# Edits to an antibody Fv against a DUF600 domain-containing protein

The target was a DUF600 domain-containing protein from an unclassified Pseudoxanthomonas: MYVRVIMKKIHAFEGVYRLLVQEACSRVPGDAGKIWARSEIFDGVSTTGLYYLSRRNEHRAVYDGIDKLDARFNALHGEFIASGAPPFTAAILSIERTRRFFRDNVSFSVSYSYEDVSDMAFERRTELWLKDIFGRDPDLQFD

Starting Fv, numbered sequentially along each chain: VH: QVQLVQSGAEVKKPGSSVKVSCKASGYKFLLYMTHWVRQAPGQGLEWMGWILASQGKTQYNEKFKGRVTITADKSTSTAYMELSSLRSEDTAVYYCARLGYEEGYWGQGTTVTVSS VL: DIQMTQSPSSLSASVGDRVTITCKASQNIYKLLAWYQQKPGKAPKSLISSATTLQSGVPSRFSGSGSGTDFTLTISSLQPEDFATYFCQQYRSTRYTFGQGTKVEIK

Backbone model:
């Protein structure tokens, strides 16, 4: 089954993006320069993971205090529905942060998946994404 | 190798509670849902709920009307299922399991007998 | 919730027989279906995932087919160790459900 996505500018979501980035950055060590957040909202259940590259080049996952980040991804999902846009099944936020003495420079991108796997369980979808970002069989550490 | 080891059999009176433990090893416990499934004598398998320990998320079978609570201890990779207000029809073998698109892995089962 | 209906509820067969068990879902579950074997006093054992994928160590006489709502487990030549109860299970929904089970007995 193919899902056709109508690509439209999502200007109304700028406030949600800022809050997403802010929340993700606040949950990782200040010296982390590469941060990823993935939320899957499917079948009435949302799951959210937050990951970063440590100063020792270890891939780490944050599992405490994720509920606010999860809620913000649900808010974004709700904005898609409210705007009439097709709702995503997964959203991936990628953040690069360069630390400076008196401020941080942050750039980010968001990618979306729609009906991303009809015949794949949610754990498999997460596993595949983690391998894609962190390489084969990542040795993911949990905080 | 994936292993799920459960606590031992229990005999309970109606109205009491039971808490069954399930220790996981051989896989990244925090990345997978842990399910609880029960089987009454001579009956089929009945899904009770799951926990995703990394996020503290749970989902329950509505049949149990808030009598079931599933928790986890991340540091010991152990899931727990507590069933309260026990009735004789709650007599069953209780399983924890890792289920999904690939292989299902099951604990050995915990027999809970509720008798008055 | 997605209802899973297995048939038959039981059957009697001889060693060497071809056995067919069906499982019907109340709505489209694509291929998100597993088959389990359970012997008395034991936990279920995985046979098939994704409707058709044979699990490691499971004999090739077991096969699964179907998609959507109609699924079949086939044992091409029944062996003595295959007398057990078989369950289907959907995982399309995070609210998992099982078929009622099919008991395969010695004739």
């Amino acid at each position: 089954m193919y899902v056709r996505v109508i690509m439209k500018k999502i200007h109304a979501f700028e406030g949600v993006y800022r809050l997403l980035v802010q929340e993700a950055c606040s949950r990782v060590p200040g010296d982390a320069g590469k941060i990823w957040a993935r939320s899957e909202i499917f079948d009435g259940v949302s799951t959210t993971g937050l990951y970063y590259l440590s100063r020792r080049n270890e891939h780490r996952a944050v599992y405490d205090g994720i509920d606010k980040l999860d809620a913000r991804f649900n808010a974004l999902h709700g904005e898609f529905i409210a705007s009439g846009a097709p709702p995503f099944t997964a959203a991936i936020l990628s953040i690069e942060r360069t630390r400076r003495f008196f401020r941080d420079n942050v750039s980010f991108s968001v990618s979306y998946s729609y009906e991303d796997v009809s015949d794949m369980a949610f754990e498999r979808r997460t596993e595949l994404w983690l391998k894609d970002i962190f390489g084969r069989d990542p040795d993911l550490q949990f905080d | 190798q994936v292993q799920l080891v459960q606590s031992g059999a229990e005999v309970k009176k109606p109205g009491s509670s039971v808490k069954v433990s399930c220790k996981a090893s051989g896989y990244k416990f925090l990345l997978y849902m842990t399910h609880w499934v029960r089987q009454a004598p001579g009956q089929g398998l009945e899904w009770m709920g799951w926990i995703l320990a990394s996020q503290g998320k749970t989902q329950y079978n509505e049949k149990f009307k808030g009598r079931v609570t599933i928790t986890a201890d991340k540091s010991t990779s152990t899931a727990y299922m507590e069933l309260s207000s026990l009735r004789s029809e709650d007599t069953a073998v209780y399983y924890c399991a890792r289920l999904g698109y690939e292989e299902g892995y099951w604990g050995q089962g915990t027999t809970v007998t509720v008798s008055s | 919730d997605i209802q899973m209906t297995q048939s038959p509820s039981s059957l009697s067969a001889s060693v060497g027989d071809r056995v067919t068990i069906t499982c019907k879902a109340s709505q489209n579950i694509y291929k998100l279906l597993a088959w389990y074997q359970q012997k008395p006093g034991k936990a279920p054992k995985s046979l098939i995932s994704s409707a058709t994928t044979l699990q490691s160590g499971v004999p090739s006489r077991f096969s699964g087919s179907g998609s959507g709502t109609d699924f079949t487990l086939t044992i091409s030549s029944l062996q003595p160790e295959d007398f057990a109860t078989y369950f289907c299970q959907q995982y399309r929904s995070t609210r998992y459900t099982f078929g009622q089970g099919t008991k395969v007995e010695i004739k």

All structures and binding effects were computed rather than measured and await experimental testing.

## 1. Heavy-chain M33L / light-chain S93E

Given M33L/S93E, the Fv was predicted to bind far worse than the starting design, which remained the running best. Heavy-chain M33 had rested against target F122, and light-chain S93 had hydrogen-bonded to target D43. Glutamate might be repelled by that aspartate, but the mutant could not be placed reliably.

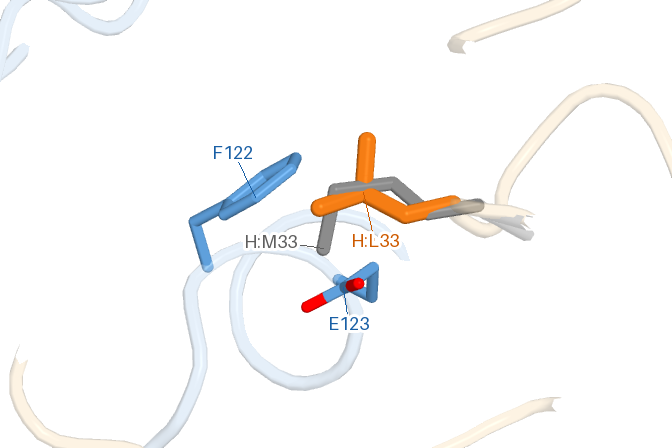
Heavy-chain M33L near target F122 and E123, with the old side chain gray, the new one orange and target residues blue. Only one of the repeated predictions is pictured each time, with dashes for its possible hydrogen bonds; some don't hold up in repeat predictions, and the text doesn't count them.

## 2. Heavy-chain S54Y/G56N

S54Y/G56N was modelled as a probably better binder and became the running best. In CDR-H2, S54 had only grazed target Y63. Tyrosine lay against target G49, Y51, A61, Y63 and F142 and hydrogen-bonded to the L50 and V62 backbones. Heavy-chain position 56 made no stable contact before or after, so filling this partly aromatic surface was a plausible explanation, although neither edit was isolated.

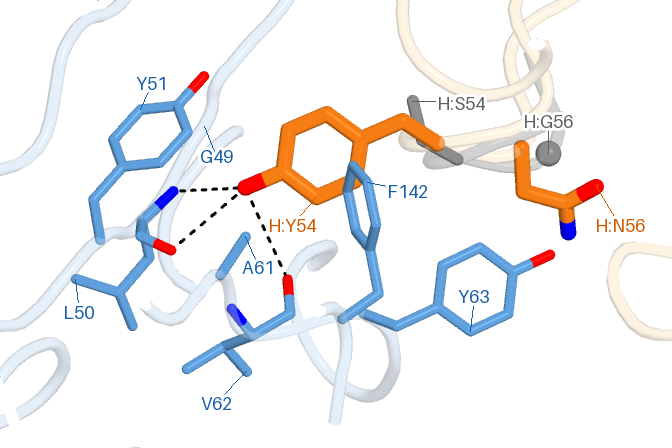
Heavy-chain S54Y/G56N with target G49, Y51, A61, Y63 and F142.

## 3. Heavy-chain Y32K / light-chain L32V

For Y32K/L32V, predicted affinity improved, and both edits were carried forward. Heavy-chain position 32 exchanged a hydrogen bond to target E127 for salt bridges with E127 and D137, matching a cation to an acidic patch. The smaller light-chain valine kept contact with target D119 and traded M120 for A121. Either edit could have contributed.

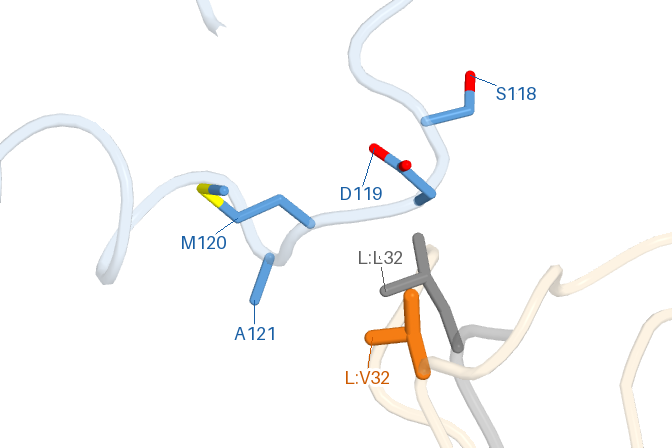
Light-chain L32V beside target S118 through A121.

## 4. Heavy-chain L30S/K57E

Modelling L30S/K57E suggested much poorer binding, and the pair was dropped. Heavy-chain L30 had nestled among target Y63, L140 and F142, while K57 had hydrogen-bonded to target S46 and formed a salt bridge with D70. No dependable complex emerged, leaving lost hydrophobic contact and charge reversal as inferred causes.

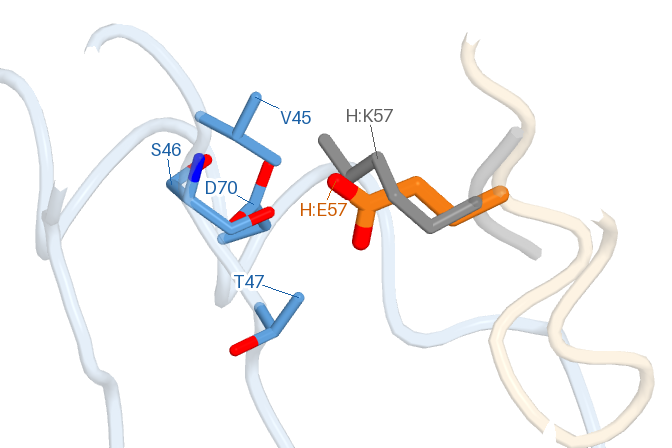
Heavy-chain K57E overlaid on the earlier pose, with target V45, S46, T47 and D70.

## 5. Heavy-chain Q55N / light-chain R92K

The prediction for Q55N/R92K was a large setback, leaving the running best unchanged. Heavy-chain Q55 had hydrogen-bonded to the target T48 backbone, and light-chain R92 had met target F42 and hydrogen-bonded to S118. These conservative edits shortened an amide side chain and removed a guanidinium group, but the mutant's placement was too uncertain to show what mattered.

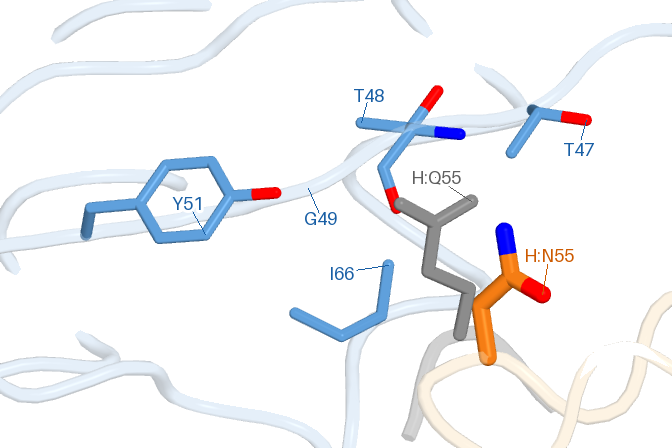
Heavy-chain Q55N near target T47, T48 and G49.

## 6. Heavy-chain L31F / light-chain Y96K

With L31F/Y96K, the Fv was expected to bind far worse, and neither edit was kept. Heavy-chain L31 had fitted against target P138 and L140, whereas light-chain Y96 had lacked a persistent target contact. Crowding by phenylalanine or a poorly accommodated lysine was conceivable, but no trustworthy binding mode was found.

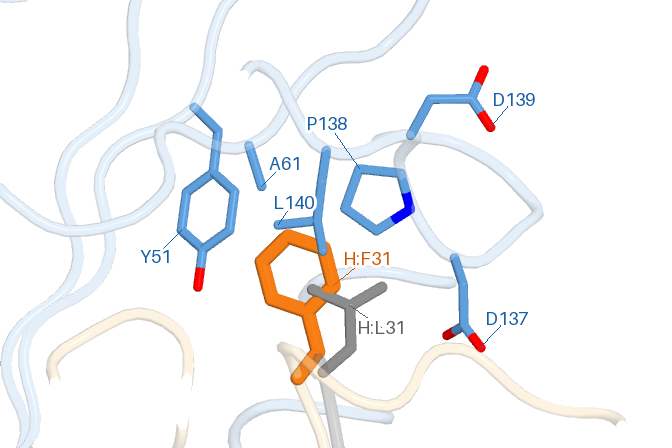
Heavy-chain L31F overlaid on the earlier pose, with target D137 through L140.

## 7. Heavy-chain K28H/L30Y

K28H/L30Y was computed to be a much worse binder and was discarded. Heavy-chain K28 had formed a salt bridge with target D139 and hydrogen bonds to the D137 and P138 backbones; the shorter, mostly neutral histidine held none of these. Heavy-chain Y30 retained target Y63 but lost L140 and F142. Both edits thus appeared to loosen CDR-H1 from the target's C-terminal segment.

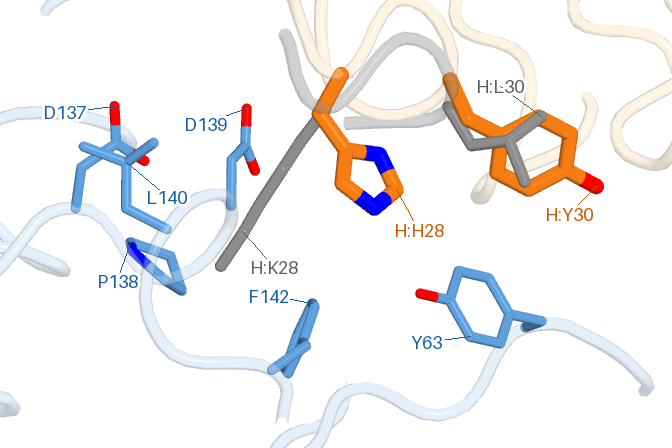
Heavy-chain K28H/L30Y with target Y63, D137 through L140, and F142.

## 8. Heavy-chain K32R/Q55D

For K32R/Q55D, computed affinity declined, so the running best stood. Arginine preserved the salt bridge to target E127 but not to D137, suggesting that geometry mattered alongside charge. Aspartate kept the hydrogen bond to the target T48 backbone but lay against only T47, where glutamine had spanned T47 through G49. Heavy-chain K28 also lost its salt bridge to target D139.

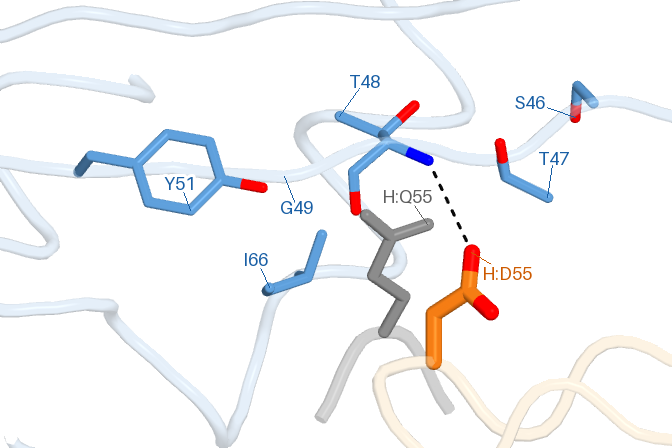
Heavy-chain Q55D beside target S46 through G49.

## 9. Heavy-chain L99Q/Y101R

Calculations on L99Q/Y101R pointed to poorer binding, and the edits were set aside. In CDR-H3, Y101 had leaned on target R124 and hydrogen-bonded to E127. Arginine instead brought a positive charge near R124, probably causing repulsion. Heavy-chain position 99 only brushed target E123 with either side chain.

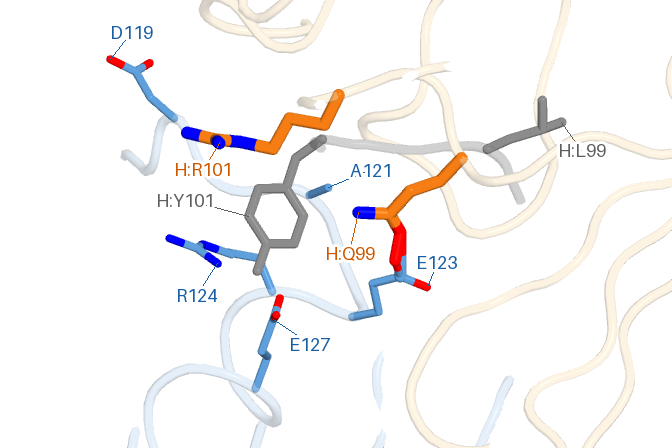
Heavy-chain L99Q/Y101R near target E123, R124 and E127.

## 10. Heavy-chain L31T/Y54W

L31T/Y54W amounted to a large predicted setback and was not retained. Threonine made only glancing contacts where leucine had sat against target P138 and L140. Tryptophan still met target Y51 and A61 and added F142, but lost tyrosine's contacts with Y63 and L140, its hydrogen bond to Y51 and the backbone pairing with D64. The larger ring seemed a poorer fit.

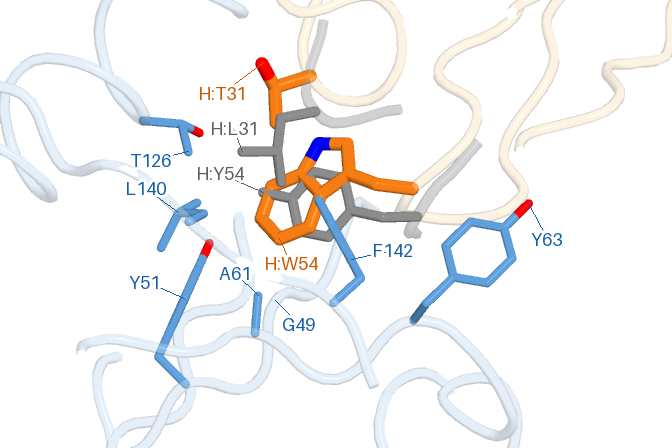
Heavy-chain L31T/Y54W with target Y51, A61, Y63, L140 and F142.

## 11. Heavy-chain Y54S / light-chain V32L

Given the reversions Y54S/V32L, the Fv was predicted to bind far worse, so tyrosine and valine stayed. Heavy-chain S54 reached only target F142, giving up the surface around Y51, A61 and Y63. Light-chain L32 returned from target A121 to M120. This supported the earlier edits jointly without separating their effects.

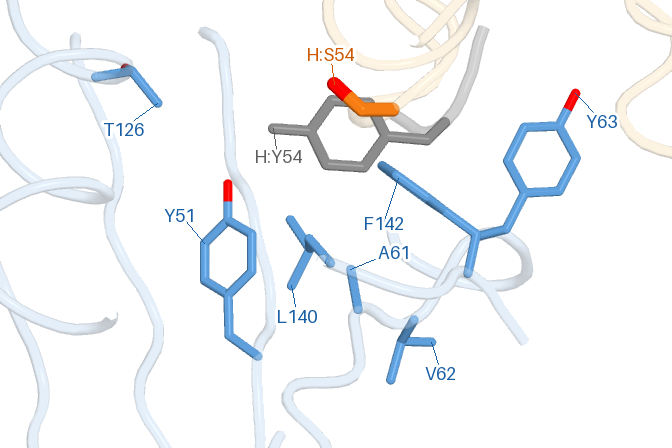
Heavy-chain Y54S with target Y51, A61, Y63 and F142.

## 12. Heavy-chain W50S / light-chain Y30L

W50S/Y30L was modelled as a much weaker binder and went no further. Heavy-chain W50 had covered target V45 and F122, while light-chain Y30 had hydrogen-bonded to target D116 and contacted S118 and D119. Removing both rings presumably sacrificed buried surface, although the mutant's own contacts could not be assigned with confidence.

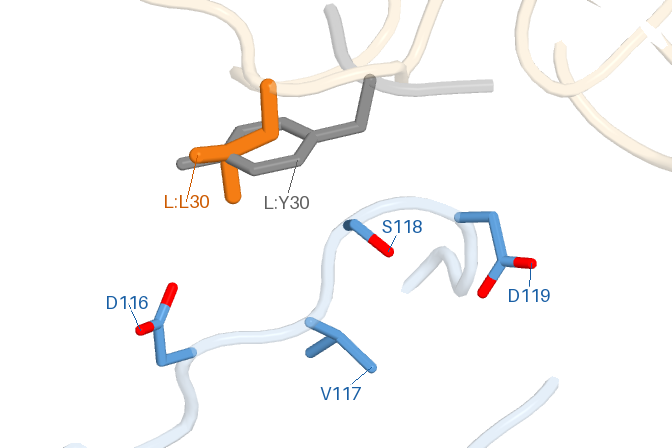
Light-chain Y30L beside target D116 through D119.

## 13. Heavy-chain Y54F / light-chain Y96Q

For Y54F/Y96Q, predicted affinity fell, and the running best was unchanged. Lacking the hydroxyl, heavy-chain F54 lay against target Y51 and F142 but lost the hydrogen bond to Y51 and the contacts with A61, Y63, D64 and L140. Light-chain position 96 had no lasting target contact in either form, though an indirect effect remained possible.

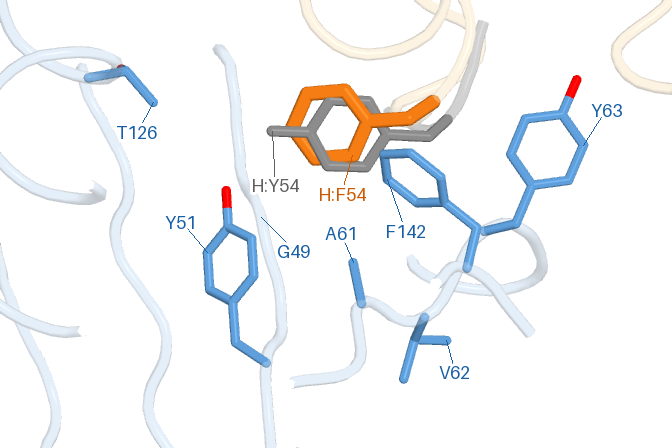
Heavy-chain Y54F near target Y51, A61, Y63 and F142.

## 14. Heavy-chain M33F / light-chain Q55G

Modelling M33F/Q55G suggested better binding, making this mutant the running best. Phenylalanine contacted target F122 and E123, as methionine had, perhaps with a closer aromatic fit. Light-chain position 55 never engaged the target steadily. Elsewhere, heavy-chain H35 gained a hydrogen bond to target E123, while light-chain R92 approached the like-charged target R125. The contacts did not fully explain the gain.

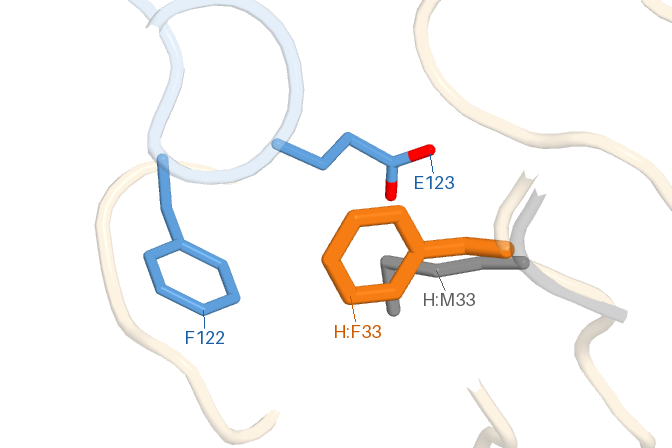
Heavy-chain M33F with target F122 and E123.

## 15. Light-chain Y30A/S93P

The computed result for Y30A/S93P was a large setback, and the pair was rejected. Alanine lost tyrosine's contact with target S118, while proline, like serine, only skimmed the target near D43. The Fv shifted, and heavy-chain K28 lost its interactions with target D137 and D139. Either the missing ring or a stiffened CDR-L3 might have caused the movement.

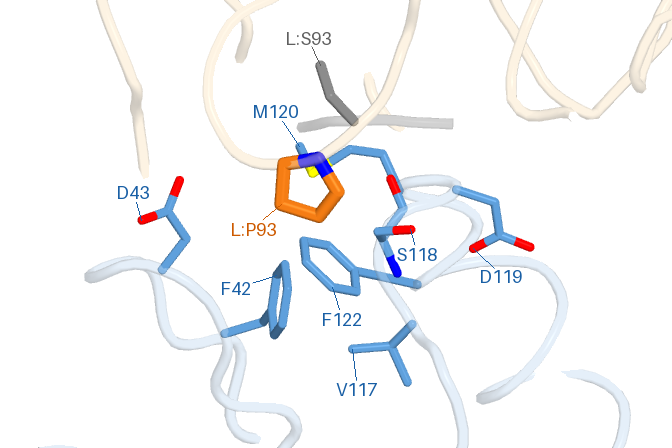
Light-chain S93P near target F42, D43, M120 and F122.

## The resulting design and the target's preferences

Mutant 14 was the overall best and was predicted to bind far better than the starting Fv. It carried heavy-chain Y32K/M33F/S54Y/G56N and light-chain L32V/Q55G.

Final sequence: VH: QVQLVQSGAEVKKPGSSVKVSCKASGYKFLLKFTHWVRQAPGQGLEWMGWILAYQNKTQYNEKFKGRVTITADKSTSTAYMELSSLRSEDTAVYYCARLGYEEGYWGQGTTVTVSS VL: DIQMTQSPSSLSASVGDRVTITCKASQNIYKVLAWYQQKPGKAPKSLISSATTLGSGVPSRFSGSGSGTDFTLTISSLQPEDFATYFCQQYRSTRYTFGQGTKVEIK

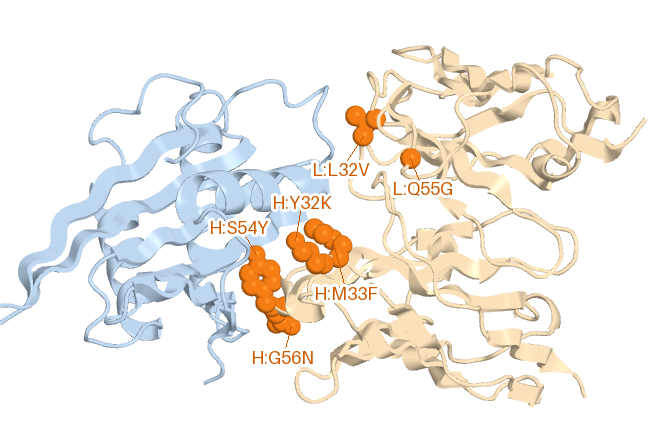
The final complex, with the target pale blue, the Fv pale orange and side chains differing from the start as orange spheres.

Because edits came in pairs, preferences at single positions remained inferences. On the heavy chain, the predictions favored tyrosine at 54, offering a ring and a hydroxyl to the surface around target Y51 and Y63. They favored lysines at 28, 32 and 57, facing target D139, E127/D137 and D70, respectively. Leucines at 30 and 31 suited the nonpolar patch around target L140, and aromatic residues at 33 and 50 suited target F122. Heavy-chain Q55 supplied reach along target T47 through G49, and Y101 offered an uncharged ring to target R124.

On the light chain, the favored design placed Y30 and V32 along target S118 through A121, R92 against target F42 and D116, and T94 in hydrogen bonds with target D43.

The predictions argued against an acidic residue facing target D70, a cation beside target R124, and trimming interface aromatics to small side chains. Even conservative exchanges were disfavored in pairs that altered the reach or hydrogen-bonding groups of well-connected residues.